Working Through a Helical Binder for a Rosid Electron Carrier

How do you hold on to a surface that is mostly grease, yet dotted with positive charge? The target is an electron carrier from rosids, and its site is built largely from helices rich in phenylalanine, leucine and tyrosine, with arginines and lysines among them. A binder needs nonpolar side chains that fit the greasy parts, and polar ones only where they find a partner. Ours is a 72-residue minibinder with three helices.

No binding has been measured for anything here: structures and effects alike are computed predictions.

Target sequence: MNSLSAICETIIPPLSLPLPLDGLNNKEKSAALHAFYKASGADPPLPDEVAELMVKRVEPKAISFIKTVLTLLSFRLGTLFLCGWLCCDLKWPFVHKFSEIPVEKREKILMKWSGKRHPLPLRAVFAFIKTYCLFIFFSMVRRNSLLLYVRLY
Starting binder sequence: MDPFDEFMEKILEELLEPVEDEEEKEFIRKHWRKYFEVQKKKGLKAAREVAVEFYYAQHELMRKIAERRRRQ

In the starting model, helix 1 of the binder lays F7, I11 and L15 along target residues A127 to F135. Helix 2 sets W32, Y35 and F36 around target L134, and helix 3 runs from L44, near target T10 and I11, to A66, near target Y149. Each mutant below is compared with the best design so far, which at first is this one.

1. Q: Kindly let me know what you would expect E24N, in helix 2, to do to the strength of binding, if anything. A: Probably strengthen it; the mutant is predicted to bind better and becomes the best design so far. E24 forms a salt bridge with target R142, while N24 only grazes that arginine. Losing a charge pair should cost something, so the contacts at this position don't explain the gain.

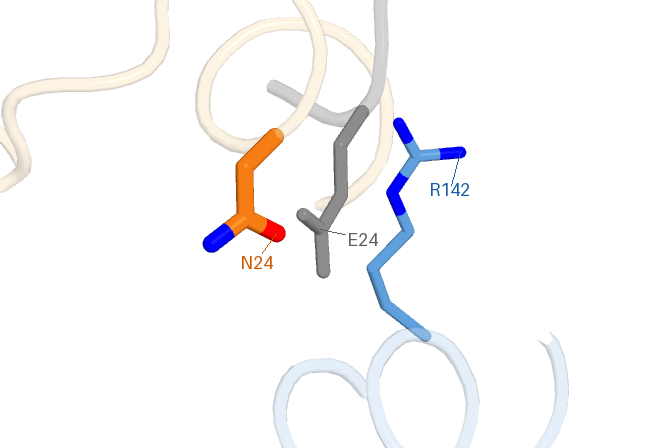
E24N in close-up, with the old side chain gray, the new one orange and target residue R142 blue. Throughout, dashed lines are the polar contacts of just the one model drawn; only those that persist from model to model count as bonds in the text.

2. Q: Evaluate the effect of M8L/L15W/V19M/R63D on the affinity of the binder for the target. (M8 and L15 are in helix 1, V19 in the loop after it, R63 in helix 3.) A: Affinity is predicted to decrease, and the best design so far stays. L15 touches target L53, T131, Y132 and F135; W15 keeps only F135 and adds F138 and S139. M19 moves from F135 to R142, and D63 gains a salt bridge with target K29. The large tryptophan may fit poorly, but four mutations came together and none can be blamed alone.

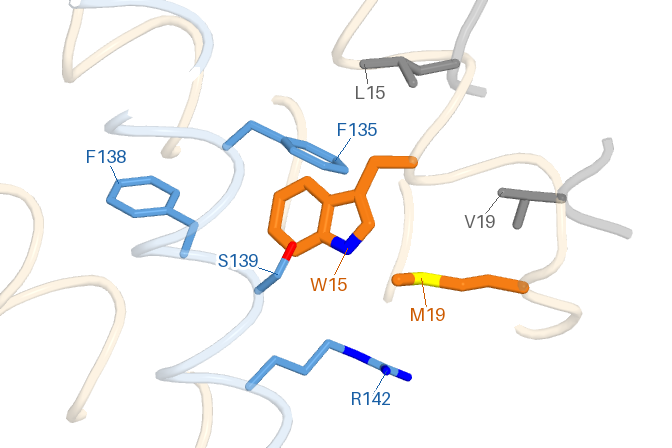
L15W and V19M in close-up, with target residues F135, F138, S139 and R142.

3. Q: Is it true that L15V, in helix 1, would leave binding to the target unaffected? A: No, binding is predicted to drop, so the mutant is set aside. V15 still rests against target Y132 and F135 but loses L53 and T131. Valine is smaller than leucine, and the likely cost is nonpolar contact. Here the mutation stands alone, so the effect belongs to it.

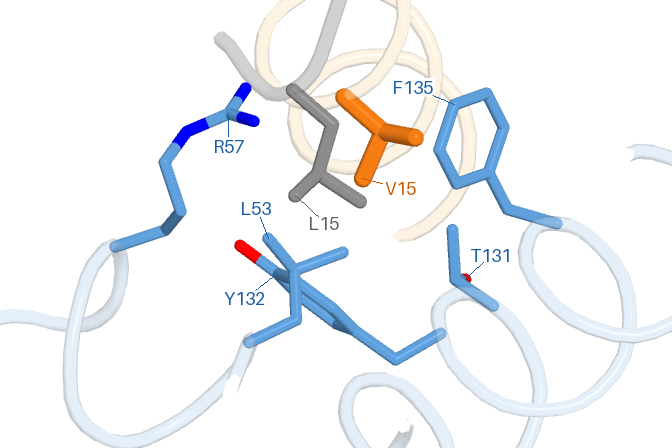
L15V in close-up, with target residues L53, R57, T131, Y132 and F135.

4. Q: Kindly let me know what you would expect Y35E, in helix 2, to do to the strength of binding, if anything. A: Probably weaken it, and by a large margin in the prediction; the best design so far stands. Y35 lies against target L134 and F138, and its side chain hydrogen-bonds to the backbone of I11. With E35, the model can no longer place the binder with confidence. A likely reason is that a negative charge replaces an aromatic ring beside nonpolar residues.

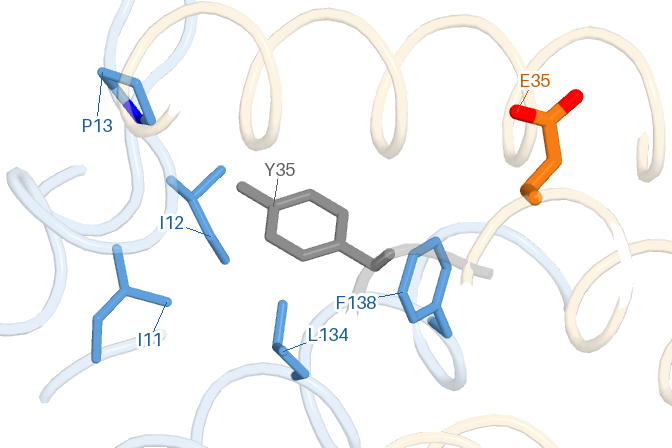
Y35E in close-up, with target residues I11, I12, P13, L134 and F138.

5. Q: Evaluate the effect of R48M/F54Y, both in helix 3, on the affinity of the binder for the target. A: Affinity is predicted to increase, and this mutant becomes the best design so far. R48 gives up its side-chain hydrogen bonds to the backbone of target P13, F36 and A39; M48 lies instead against F36, Y37 and F137. F54 had no steady partner, whereas Y54 meets F138. Added contact with aromatic residues may help, but the whole pose shifts and the two mutations can't be separated.

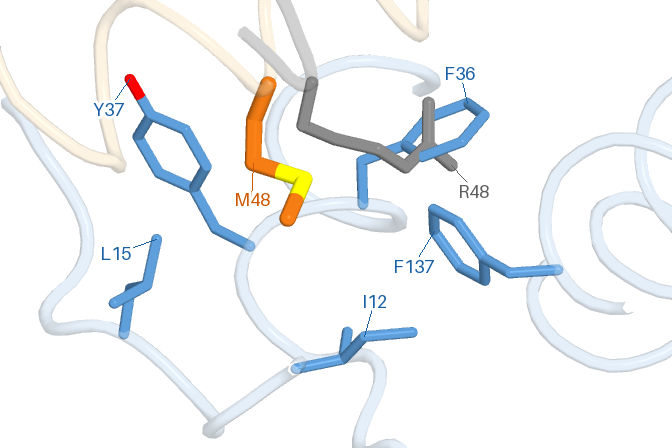
R48M in close-up, with target residues I12, L15, F36, Y37 and F137.

6. Q: Is it true that L12F, in helix 1, would leave binding to the target unaffected? A: No, binding is predicted to drop sharply, and the mutant is not kept. L12 rests against target F135; with F12, no reliable placement remains. Phenylalanine is just as greasy but bulkier, so lack of room is a reasonable inference.

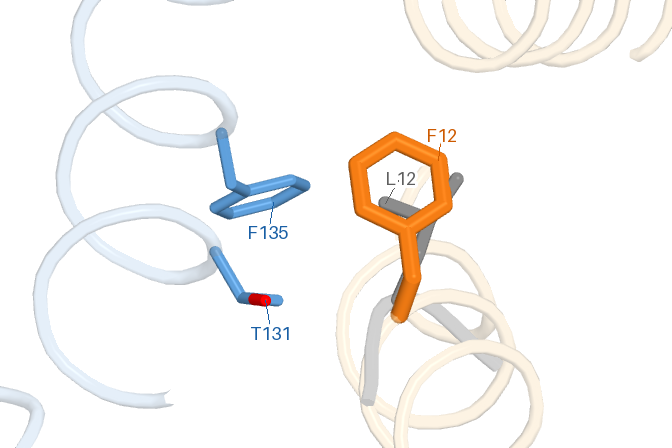
L12F in close-up, with target residues T131 and F135.

7. Q: Kindly let me know what you would expect P3Y/M62W, at the start of helix 1 and in helix 3, to do to the strength of binding, if anything. A: Probably weaken it, with a large predicted loss; the best design so far is unchanged. Y3 trades target K116 for L120, and W62 lies firmly against R142, which M62 only brushed. These contacts look no poorer than the old ones, so they don't explain the result, nor do they show which mutation is at fault.

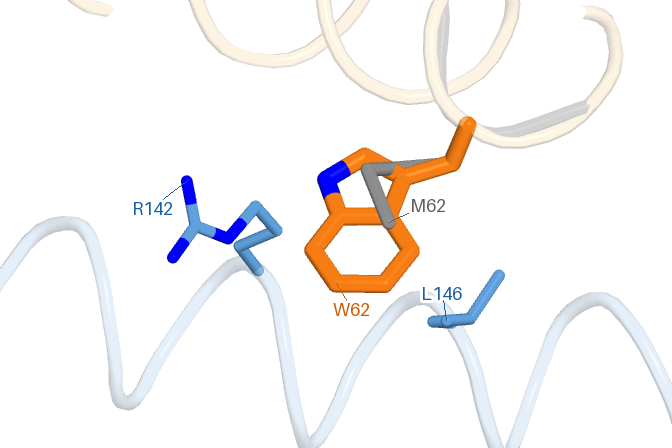
M62W in close-up, with target residues R142 and L146.

8. Q: Evaluate the effect of Y56L, in helix 3, on the affinity of the binder for the target. A: No discernible effect on affinity is predicted, and the best design so far is retained. Y56 touches target A32, while L56 touches K29 instead. One modest contact replaces another, which may be why little changes.

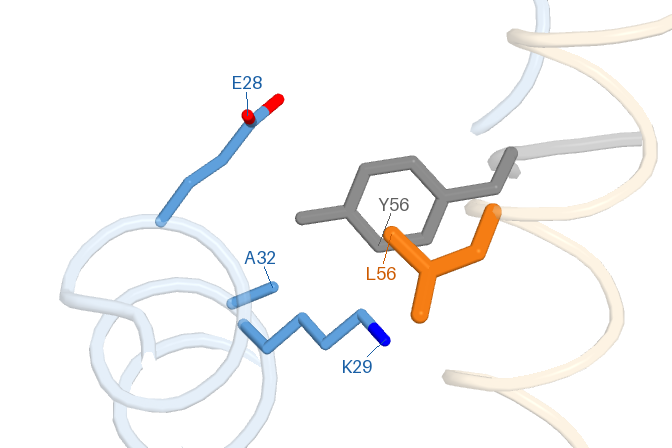
Y56L in close-up, with target residues E28, K29 and A32.

9. Q: Is it true that L15I/F36Y, in helices 1 and 2, would leave binding to the target unaffected? A: No, binding is predicted to drop, and the mutant is dropped too. I15 loses target L53 but touches T131, Y132 and F135, and its backbone hydrogen-bonds to R57. F36 rests against K130 and L134; Y36 merely skims K130. The added hydroxyl may suit the nonpolar L134 poorly, though the two mutations share the result.

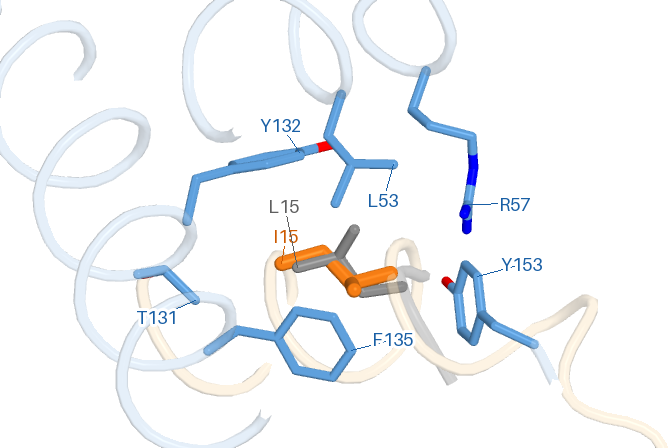
L15I in close-up, with target residues L53, R57, T131, Y132, F135 and Y153.

10. Q: Kindly let me know what you would expect M48N/Y54W, both in helix 3, to do to the strength of binding, if anything. A: Probably weaken it, according to the prediction; the best design so far holds. N48 gains a side-chain hydrogen bond to the backbone of target I11 but leaves F36, Y37 and F137. W54 stays on F138. The short, polar asparagine offers less nonpolar contact than methionine, a plausible cost, though the pose also shifts and the mutations came as a pair.

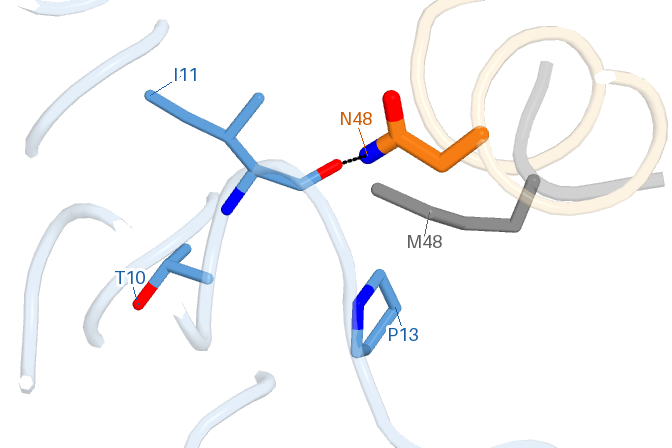
M48N in close-up, with target residues T10, I11 and P13.

11. Q: Evaluate the effect of I11L/N24H/Y55F/Y56D on the affinity of the binder for the target. (I11 is in helix 1, N24 in helix 2, Y55 and Y56 in helix 3.) A: Affinity is predicted to decrease greatly, and the best design so far remains. I11 touches target A127, F128, T131 and Y132, Y55 touches V141, and Y56 touches A32. None of these contacts can be traced in the mutant, because its placement is unreliable. The contacts therefore can't say which of the four mutations matters.

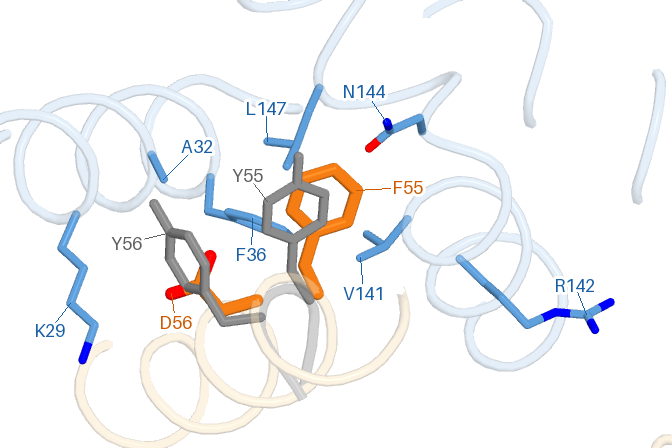
Y55F and Y56D in close-up, with target residues K29, A32, F36, V141, R142, N144 and L147.

12. Q: Is it true that Q58H/M62Q, both in helix 3, would leave binding to the target unaffected? A: No, binding is predicted to drop, so nothing is carried forward. Q58 rests on target R142 and M62 grazes it; H58 and Q62 have no steady partner. Elsewhere, W32 and Y35 both lose F138 as the pose shifts. Lost contact is the likely reason, but the mutations aren't separated.

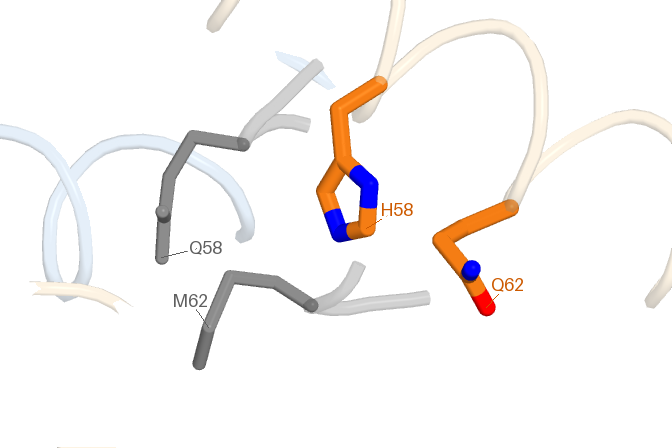
Q58H and M62Q in close-up, with no target residue close enough to be drawn.

13. Q: Kindly let me know what you would expect Y35W/L44F/M48R/A66M to do to the strength of binding, if anything. (Y35 is in helix 2, the others in helix 3.) A: Probably strengthen it, by a large predicted margin; this mutant becomes the best design so far. F44 now reaches target T10, I11, E107, L110, M111 and F126, where L44 met only P13 and L15. W35 touches I11, K130 and L134. R48, the starting residue, regains its side-chain hydrogen bonds to the backbone of P13, F36 and A39, and M66 reaches L146 and Y149. Larger nonpolar side chains probably contribute, but the four shares are unknown.

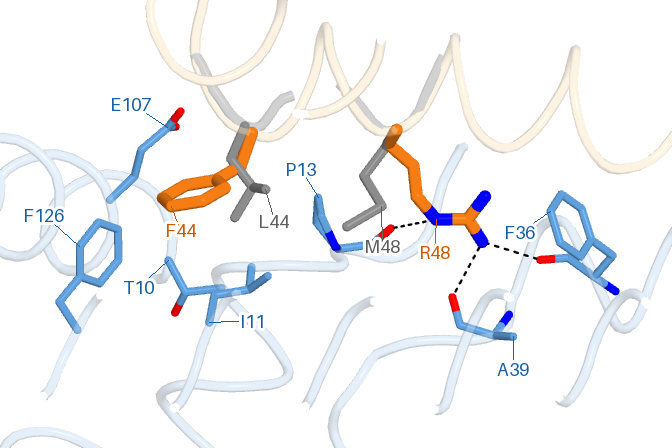
M48R and L44F in close-up, with target residues T10, I11, P13, F36, A39, E107 and F126.

14. Q: Evaluate the effect of N24E/H59P, in helices 2 and 3, on the affinity of the binder for the target. A: Affinity is predicted to decrease greatly, and the best design so far is kept. E24 grazes target R142 just as N24 does. H59 lies against S145 and L148, while P59 touches Y149. Proline tends to disrupt a helix, which makes H59P the likelier culprit, though the pairing leaves that unproven.

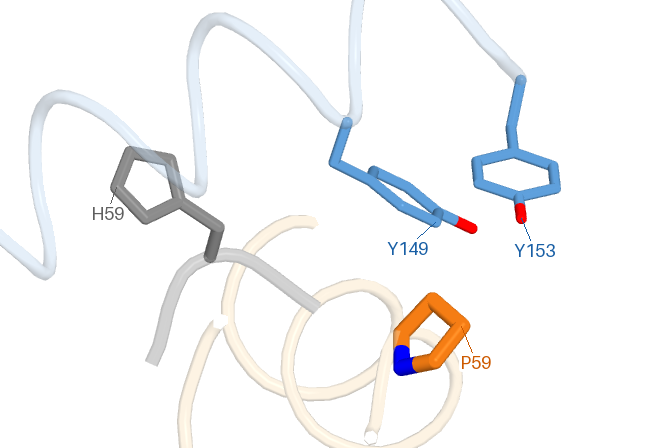
H59P in close-up, with target residues Y149 and Y153.

15. Q: Is it true that R63K, in helix 3, would leave binding to the target unaffected? A: No, binding is predicted to drop, and R63 stays. K63 keeps the positive charge and the contact with target Y149, and even adds a hydrogen bond to Y153. The contacts at this position don't explain the loss; farther off, Q58 lets go of V141 and R142.

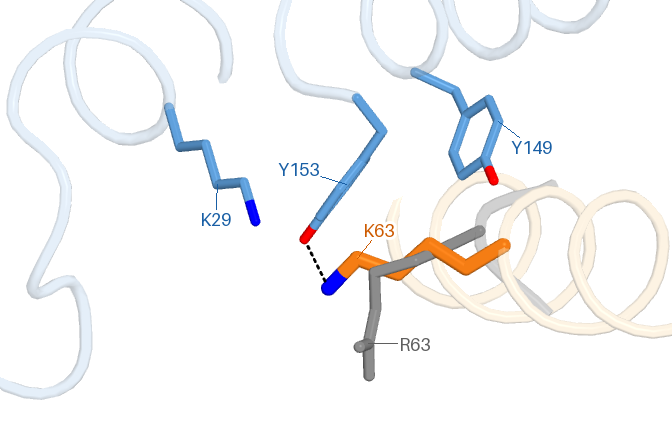
R63K in close-up, with target residues K29, Y149 and Y153.

16. Q: Kindly let me know what you would expect A51L, in helix 3, to do to the strength of binding, if anything. A: Probably nothing; the prediction is about level, and the best design so far is not replaced. A51 only skims target F36 and F137, while L51 rests against L134, F137 and F138. Meanwhile F7 loses T131 and Y132, and I11 loses F135, which may offset the gain.

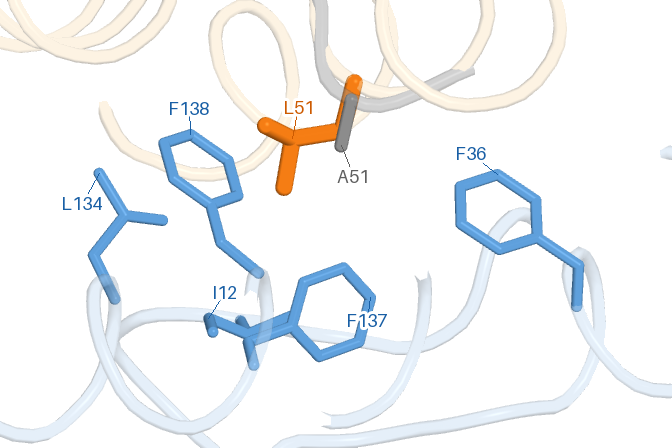
A51L in close-up, with target residues I12, F36, L134, F137 and F138.

The overall best is therefore the mutant from question 13. Relative to the start it carries E24N/Y35W/L44F/F54Y/A66M, with R48 back in place, and it is predicted to bind far better.

Final binder sequence: MDPFDEFMEKILEELLEPVEDEENKEFIRKHWRKWFEVQKKKGFKAAREVAVEYYYAQHELMRKIMERRRRQ

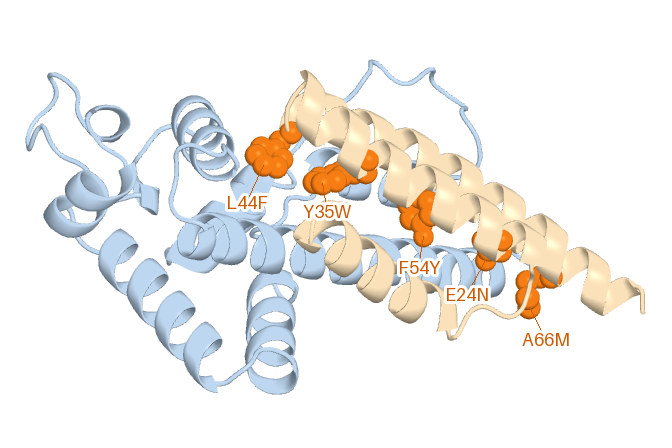
The whole final complex, with the target pale blue, the binder pale orange and the side chains that differ from the start shown as orange spheres.

What does this target want from a binder? On helix 1, the predictions favor leucine at 15: valine alone does worse, and isoleucine and tryptophan do worse in company. They also favor leucine at 12, where phenylalanine alone is very costly. On helix 2, position 35 wants an aromatic residue, tyrosine or tryptophan, and not glutamate. Asparagine beats glutamate at 24, for reasons the contacts don't show.

On helix 3, a large aromatic at 44 appears to suit the pocket around target I11, L110 and F126, and methionine at 66 appears to suit L146 and Y149, though both arrived in a group. Position 48 appears in improved designs as either methionine or arginine, so its best residue depends on its surroundings. Tyrosine at 54 also came with company. Arginine is preferred to lysine at 63, while 51 and 56 both accept leucine. Above all, the predictions advise against a negative charge at 35 and extra bulk at 12, and suggest caution with proline inside helix 3.